User: The target is a fimbrial operon regulator from Xenorhabdus: MNKNLSIAIGNRIRMRRRVLKLSMLSLSKSIGVSQPQLLRCEKGVRQISAAQLFRIAIVLDTPLEWFFTDCFLYFGDVAIPKKTIKNECMH

The starting antibody Fv is: VH: QVQLVQSGAEVKKPGSSVKVSCKASGGSLIDSGVSWVRQAPGQGLEWMGGINLLLDTTNYAQKFQGRVTITADESTSTAYMELSSLRSEDTAVYYCARKLPGTRALAFWGQGTLVTVSS VL: DIQMTQSPSSLSASVGDRVTITCRASQSVDIFLNWYQQKPGKAPKLLIYAANYLQSGVPSRFSGSGSGTDFTLTISSLQPEDFATYYCQQTIDTPSTFGQGTKVEIK

The two are predicted to dock like this:
């Protein structure tokens, strides 16, 4: 479940970073991770905390909601109980 | 609420310079950057340049390169745009504007400063 | 420089009409496209940012769509207060550039 969402978010980070011609070094420093960790985030192997994604959105001049655009492709594929929707928001 | 208050209208002679100020009341310029946009009478909007205080960068439209200088004084929350070698075609309303954080869109605008260049 | 071309240059419509204004970029601007409304004697007002995000306080009858080179501003049900000139702006590249404007007149 979260792997598809992480891939969708990571792809959007990579797309925006490349469009703005921002280096992985510059972005990784801004969010407090190494370049290999940022690469894993972009590939969806590593989850991104809400705080890190907020920082990414600011650095990339992109509305936070934009990074979730492709996540809705997977919403109907999985039954999500109301009690589990709040996961991963506070890291 | 953040407001941008610009200096008053000016009448200038060709060949002179004008310096328009833009003060952020109740807030700081540091998170938003400031852009300058002008509008000649009856015409559209023209982006002149901007300053990003977080990245410490300044960018100008090529048309104004060499004639425009954009600066900011963070201690007074004031940005400045100076346009030199004025011509009659520079007669316009000059706006300062602040971007919406996390975007490149200009959400907060000053009231505009009319600069008239006439002999 | 990236040229932004708006269509139409002006239009007249009745209250309640659906109004569509288009903006075409000479090269891709991705989603870095904004829409502004300007009334005579006033500063521009931000309506839409990043192609389709509605600015706070803007009525929901305004919407934006598109990406890349072709963009649309739609007013779903025109109101008397929507008499204004509308501008698109790209912000992907320096210099940032505006469309020439679209004047909307209410019949």
């Amino acid at each position: 479940m979260n792997k598809n969402l992480s891939i969708a978010i990571g792809n959007r980070i990579r797309m925006r970073r490349r469009v703005l011609k921002l280096s992985m070094l510059s972005l990784s420093k801004s969010i407090g991770v190494s370049q290999p960790q940022l690469l894993r985030c972009e590939k969806g192997v590593r989850q991104i905390s809400a705080a890190q994604l907020f920082r990414i959105a600011i650095v990339l001049d992109t509305p936070l909601e934009w990074f979730f655009t492709d996540c809705f492709l997977y919403f109907g594929d999985v039954a999500i109980p109301k009690k589990t929707i709040k996961n991963e928001c506070m890291h | 609420q953040v407001q941008l208050v610009q200096s008053g209208a000016e009448v200038k002679k060709p060949g002179s310079s004008v310096k328009v100020s833009c003060k952020a009341s109740g807030g700081s310029l540091i998170d938003s950057g400031v852009s300058w946009v002008r509008q000649a009478p009856g015409q559209g909007l023209e982006w002149m340049g901007g300053i990003n205080l977080l990245l410490d960068t300044t960018n100008y439209a090529q048309k104004f390169q060499g004639r425009v200088t954009i600066t900011a004084d963070e201690s007074t929350s004031t940005a400045y745009m100076e346009l030199s070698s004025l011509r009659s075609e520079d007669t316009a309303v000059y706006y300062c504007a602040r971007k919406l954080p996390g975007t490149r869109a200009l959400a907060f605008w000053g009231q505009g400063t009319l600069v008239t260049v006439s002999s | 420089d990236i040229q932004m071309t708006q269509s139409p240059s002006s239009l007249s419509a009745s209250v309640g009409d659906r109004v569509t204004i288009t903006c075409r970029a000479s090269q891709s601007v991705d989603i870095f496209l904004n829409w502004y409304q300007q009334k005579p004697g006033k500063a521009p007002k931000l309506l839409i940012y990043a192609a389709n995000y509605l600015q706070s306080g803007v009525p929901s009858r305004f919407s934006g769509s598109g990406s890349g080179t072709d963009f649309t501003l739609t007013i779903s049900s025109l109101q008397p207060e929507d008499f204004a000139t509308y501008y698109c702006q790209q912000t992907i590249d320096t210099p940032s550039t505006f469309g020439q404007g679209t004047k909307v007149e209410i019949k």

Where does the antibody sit?

Expert: It covers target R16, V19 and L20 on a helix, plus a loop and helix running from D61 to W66. Heavy-chain K99 and R104 form salt bridges with target D61, and heavy-chain G102 hydrogen bonds to target T62, backbone to backbone. The light chain lies over the surrounding, largely nonpolar surface. Numbering is sequential along each chain. All structures and binding outcomes here are computed predictions, and none is measured in an assay.

User: What happens in the first trial, heavy-chain G102L with light-chain D30N/F32L?

Expert: It is predicted to weaken binding, so the starting design remains the parent sequence. In the parent, light-chain D30 pairs with target R16, and light-chain F32 rests against target R16 and L20. The variant cannot be placed reliably, so its contacts offer no explanation. The lost charge, the lost ring or crowding at the CDR-H3 glycine could each matter.

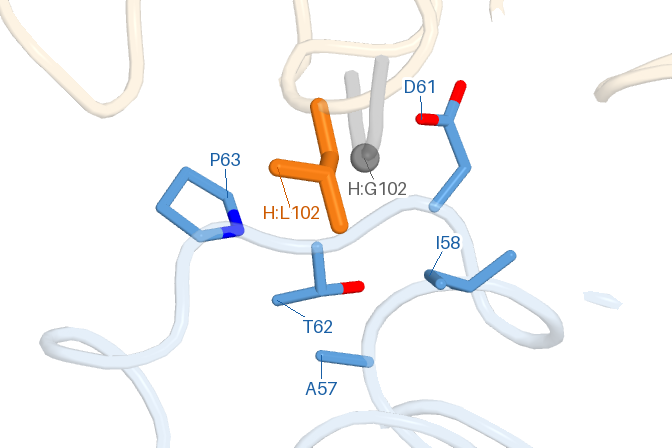
Heavy-chain G102L is shown near target D61, T62 and P63, with the old side chain gray, the new one orange and target residues blue. Each close-up shows one of several predicted models, with close polar atoms joined by dashes; the text goes by what most predictions agree on, which may be fewer bonds.

User: What about light-chain D93N?

Expert: This is a large predicted gain, and it becomes the parent sequence. The CDR-L3 aspartate has no stable contact, and asparagine only grazes target V19, but the antibody shifts. Heavy-chain L55 settles against target L22 and V59, while the bridge from light-chain D30 to target R16 and some light-chain packing disappear. Removing the charge may allow a better overall fit.

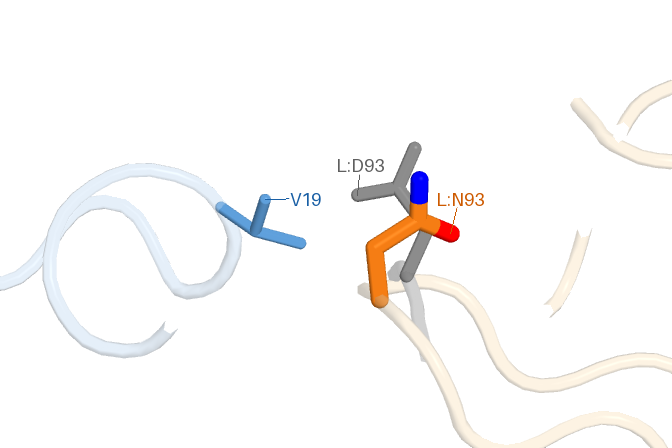
Light-chain D93N is shown beside target V19, with the old binder laid onto the new pose.

User: How does heavy-chain R104K fare?

Expert: It is computed to be unfavorable and is dropped. Lysine keeps the CDR-H3 salt bridge to target D61, adds packing against target L20 and avoids arginine's close approach to the positive target R16. Elsewhere, heavy-chain L54 reaches target V59, while light-chain Y53 stops packing against target E65. These contacts do not clearly explain the loss.

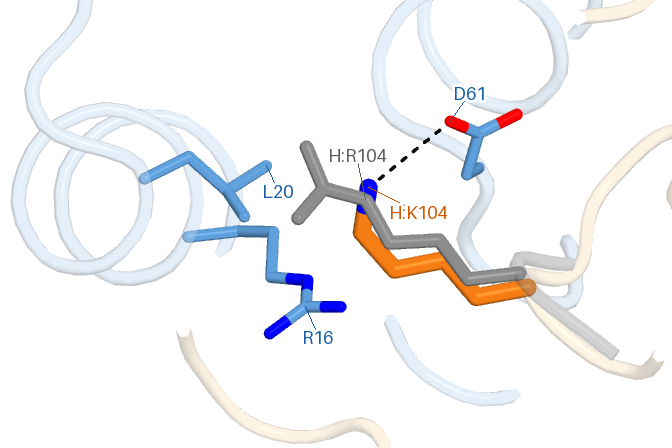
Heavy-chain R104K is shown with target R16, L20 and D61.

User: And heavy-chain T103S/R104K with light-chain P95I?

Expert: Together they are predicted to strengthen binding, and all three enter the parent sequence. The lysine again bridges to target D61, the serine only skims the target loop much as threonine does, and light-chain position 95 has no lasting contact either way. Heavy-chain N52 gains a hydrogen bond to target D61, and heavy-chain L54 and light-chain T94 meet target V59 and L20, respectively, though light-chain T91 loses its bond to target R16. Since R104K alone is a predicted loss, its companions may help by adjusting the loops.

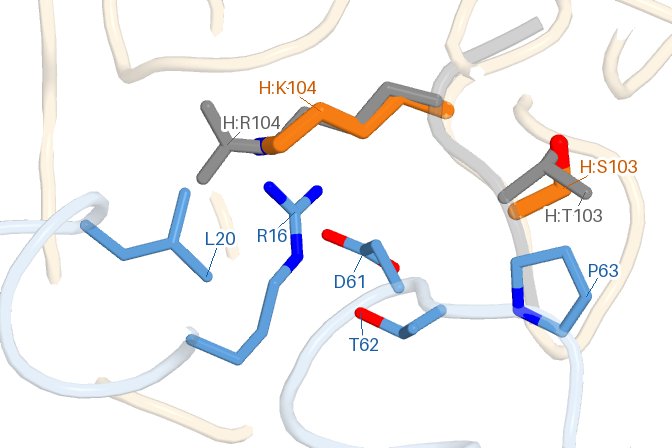
Heavy-chain T103S/R104K is shown with target R16, L20, D61, T62 and P63.

User: What comes of heavy-chain K104Y with light-chain I31F/I92Q?

Expert: The set is predicted to diminish binding sharply and is discarded. Tyrosine lies against target L20 and D61 but cannot replace lysine's salt bridge, and heavy-chain L54 leaves target V59. Light-chain position 31 still touches target W66, and light-chain position 92 keeps its backbone hydrogen bond to target R16. Less positive charge near D61 is a plausible cause, though no change is isolated.

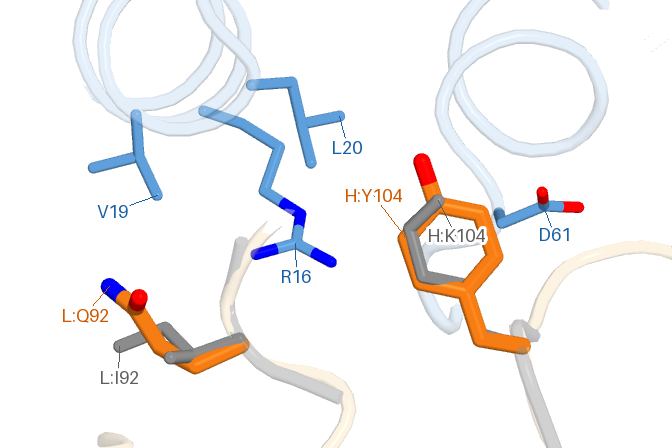
Heavy-chain K104Y and light-chain I92Q are shown with target R16, V19, L20 and D61.

User: What about heavy-chain N52K with light-chain I92Y?

Expert: This pair is predicted to boost binding and joins the parent sequence. In CDR-H2, lysine replaces a hydrogen bond to target D61 with a salt bridge and lays its carbon chain against target V59. In CDR-L3, tyrosine keeps the backbone bond to target R16 and adds packing against target V19. Light-chain T91 regains its bond to R16, while heavy-chain K104 gives up its bridge to D61. Both new side chains appear to suit their surroundings, so the credit cannot be divided.

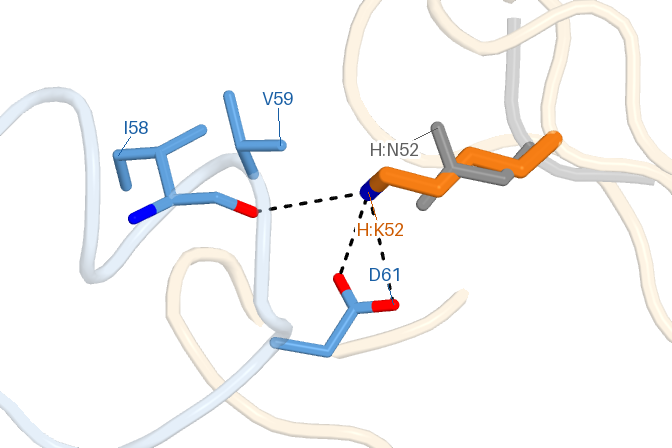
Heavy-chain N52K is shown with target I58, V59 and D61.

User: How does light-chain I31F/F32W do?

Expert: It is predicted to be very damaging, and the parent sequence stays. Tryptophan keeps phenylalanine's contacts with target R16, T62 and W66 and adds target P63. However, light-chain position 31 no longer touches W66, and light-chain D30 loses its hydrogen bond there. The larger rings may keep CDR-L1 from fitting around that tryptophan.

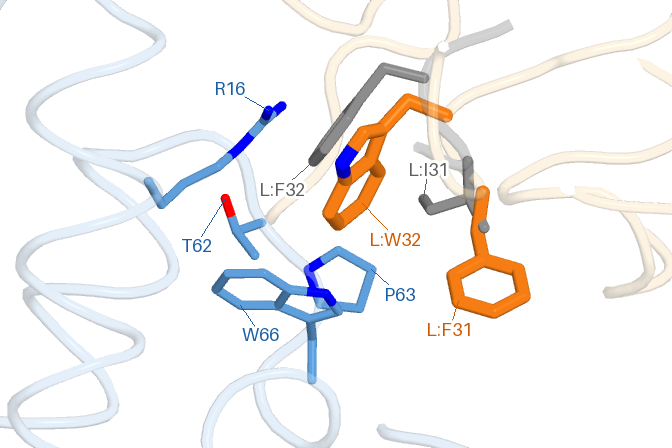
Light-chain I31F/F32W is shown with target R16, T62, P63 and W66.

User: And light-chain Y53I?

Expert: The change is predicted to be tolerated, with no clear difference, and is not adopted. The CDR-L2 tyrosine hydrogen bonds to target E65 and rests against it, whereas isoleucine hardly reaches it. That interaction seems to contribute little, perhaps because water can satisfy the glutamate equally well.

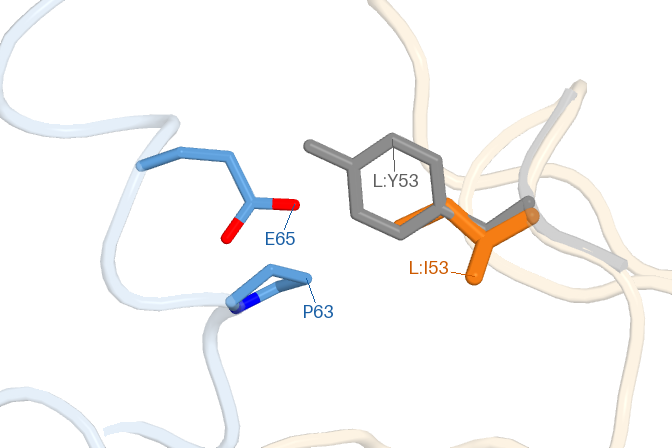
Light-chain Y53I is shown with target P63 and E65.

User: What does light-chain Y92R do?

Expert: It gives a predicted loss, so tyrosine stays. Both residues make the backbone bond to target R16 and touch target V19, so the contacts alone do not separate them. An aromatic ring may cover valine better, and arginine may be repelled by R16.

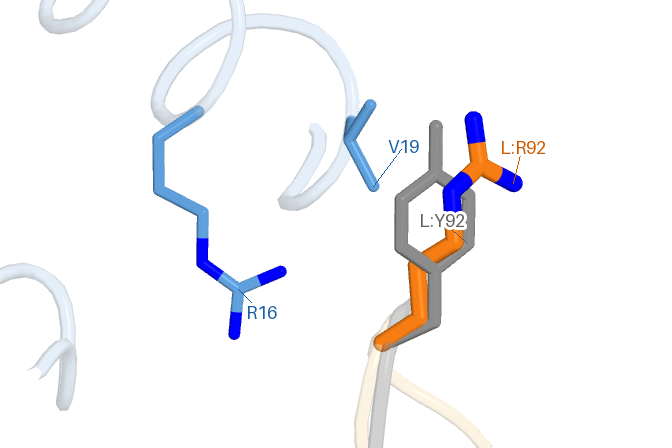
Light-chain Y92R is shown with target R16 and V19.

User: What about heavy-chain L55H/S103L with light-chain D30E?

Expert: This trial is computed to be unfavorable and is not carried forward. Histidine keeps leucine's contacts with target L22 and V59 and bonds to target S30. The new CDR-H3 leucine meets target P63, and glutamate adds a salt bridge to target R12, but heavy-chain K52 comes away from V59. Added contacts need not help: a polar ring on a hydrophobic patch may cost more than they return, though the cause is unresolved.

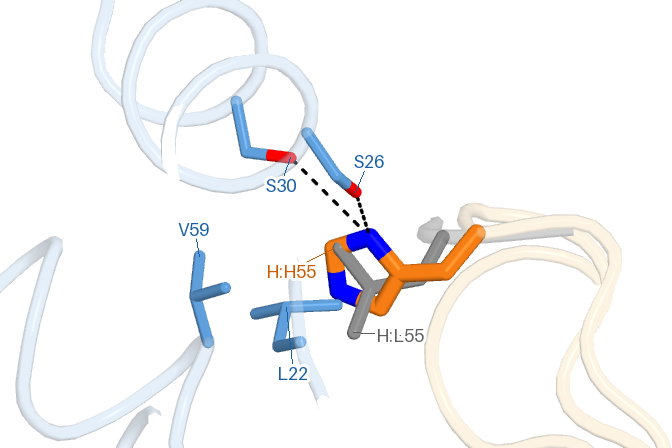
Heavy-chain L55H is shown with target L22, S26, S30 and V59.

User: How does light-chain N93H turn out?

Expert: It is predicted to weaken binding, and asparagine is retained. Asparagine only brushes target V19 and L20, while histidine sits more firmly against V19, and light-chain D30 gains packing against target W66. Nothing in these contacts accounts for the loss.

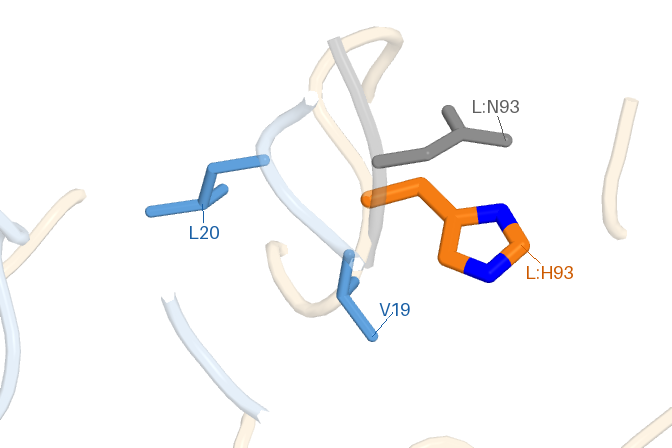
Light-chain N93H is shown with target V19 and L20.

User: And light-chain Y53E/T91S?

Expert: The result is a large predicted loss, leaving the parent sequence unchanged. The antibody takes a different pose, with glutamate pairing with target K29 instead of contacting target E65, and serine lacking threonine's backbone bond to target R16. Since isoleucine is tolerated at light-chain position 53, losing tyrosine is probably not the cause. Repulsion from E65 or the change in CDR-L3 could be.

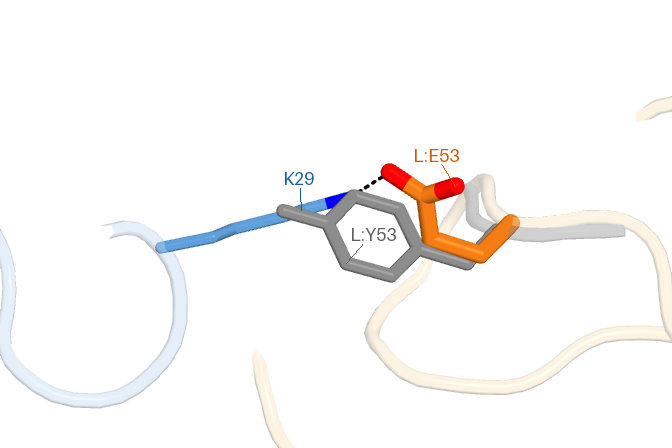
Light-chain Y53E is shown with target K29, with the old binder laid onto the new pose.

User: What happens with heavy-chain L54F/G102Q and light-chain D30G?

Expert: They are predicted to diminish binding greatly and are dropped. Phenylalanine keeps the contact with target V59 and adds target S30. Glutamine preserves the backbone bond to target T62 and reaches target A57, I58 and L64. Meanwhile, light-chain position 30 loses its bond to target W66, and heavy-chain K52 slips off V59. Replacing the CDR-H3 glycine may strain that loop, but the other changes could also be responsible.

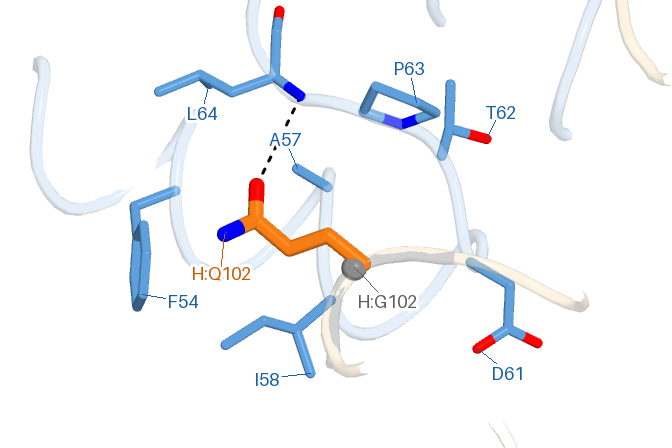
Heavy-chain G102Q is shown with target residues including A57, I58, T62 and L64.

User: What about light-chain D30F?

Expert: It is predicted to be damaging, so aspartate remains. Phenylalanine trades the hydrogen bond to target W66 for nonpolar contact with target M15 and W66. This suggests that a hydrogen bond acceptor serves better here than hydrophobic bulk.

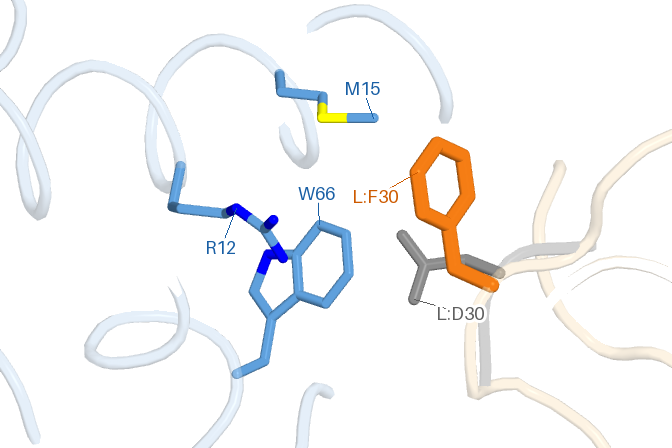
Light-chain D30F is shown with target R12, M15 and W66.

User: How does heavy-chain P101F fare?

Expert: Predicted binding is essentially unchanged, and the parent sequence keeps proline. The CDR-H3 proline scarcely meets target I58, whereas phenylalanine lies against it. Covering more of that side chain apparently brings no net benefit.

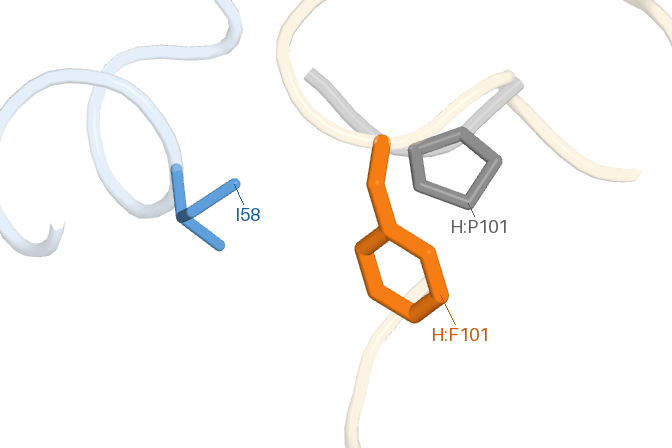
Heavy-chain P101F is shown with target I58.

User: And light-chain Y53W?

Expert: It is computed to be about neutral and is not kept. Tryptophan reproduces tyrosine's hydrogen bond and packing with target E65 and also touches target K86. Together with the isoleucine result, this suggests that size matters little here.

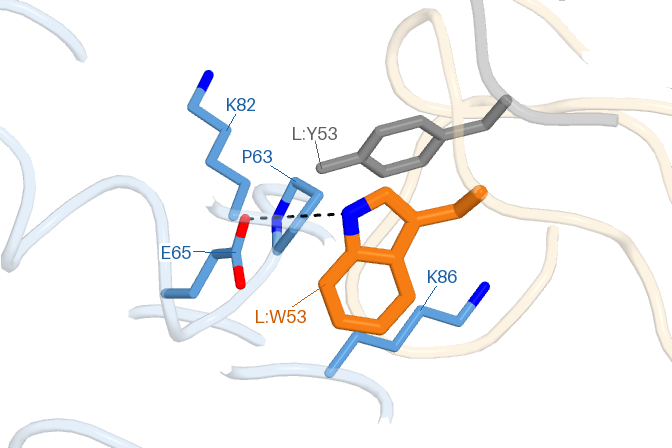
Light-chain Y53W is shown with target P63, E65, K82 and K86.

User: What comes of heavy-chain G102Y with light-chain F32R?

Expert: The pair is predicted to weaken binding severely and is rejected. In the parent sequence, the glycine bonds to the backbone of target T62, and the phenylalanine nestles among target R16, T62 and W66. No dependable pose emerges for the variant, so crowding by tyrosine and repulsion between arginine and R16 are only possibilities.

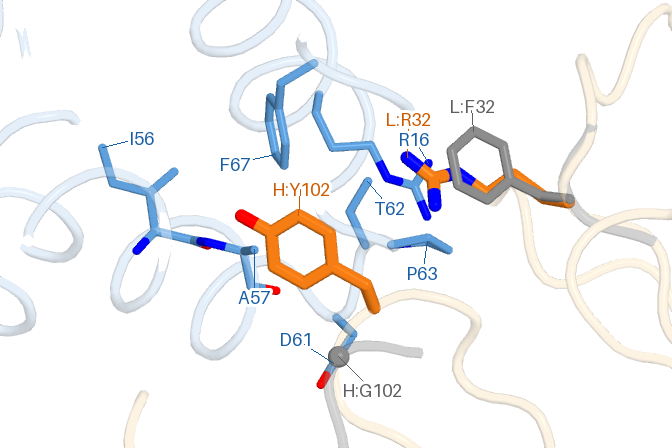
Heavy-chain G102Y and light-chain F32R are shown near target R16, D61, T62 and P63, with the variant laid onto the earlier design's pose.

User: Which design is best overall?

Expert: It carries heavy-chain N52K/T103S/R104K and light-chain I92Y/D93N/P95I, a large predicted gain over the start with a confidently modelled interface.

Its sequence is: VH: QVQLVQSGAEVKKPGSSVKVSCKASGGSLIDSGVSWVRQAPGQGLEWMGGIKLLLDTTNYAQKFQGRVTITADESTSTAYMELSSLRSEDTAVYYCARKLPGSKALAFWGQGTLVTVSS VL: DIQMTQSPSSLSASVGDRVTITCRASQSVDIFLNWYQQKPGKAPKLLIYAANYLQSGVPSRFSGSGSGTDFTLTISSLQPEDFATYYCQQTYNTISTFGQGTKVEIK

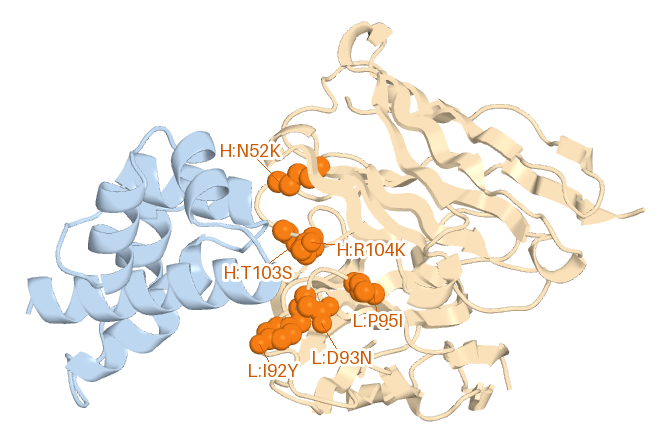
The whole final complex is shown with the target pale blue, the binder pale orange and side chains that differ from the start as orange spheres.

User: What does this target want from a binder?

Expert: The predictions favor positive side chains around target D61, with heavy-chain K52 and K99 forming salt bridges and heavy-chain K104 packed alongside. They also favor glycine at heavy-chain position 102, against the backbone of target T62. Every variant replacing it is a predicted loss, although each carries other changes too.

Around that polar center, the favored side chains are largely nonpolar: heavy-chain L54 and L55 on the target L22 and V59 patch, light-chain Y92 and T94 on target V19 and L20, and light-chain I31 and F32 on target W66. Light-chain D30 supplies an acceptor for W66, and light-chain T91 and Y92 hold target R16 through backbone bonds. At light-chain position 93, asparagine is preferred to aspartate or histidine despite its slight contact.

The predictions argue against arginine at light-chain position 92, phenylalanine at light-chain position 30, and enlarging light-chain I31 and F32 together. Light-chain position 53 and heavy-chain position 101 accept the uncharged replacements tried, but extra contact there brings no predicted advantage.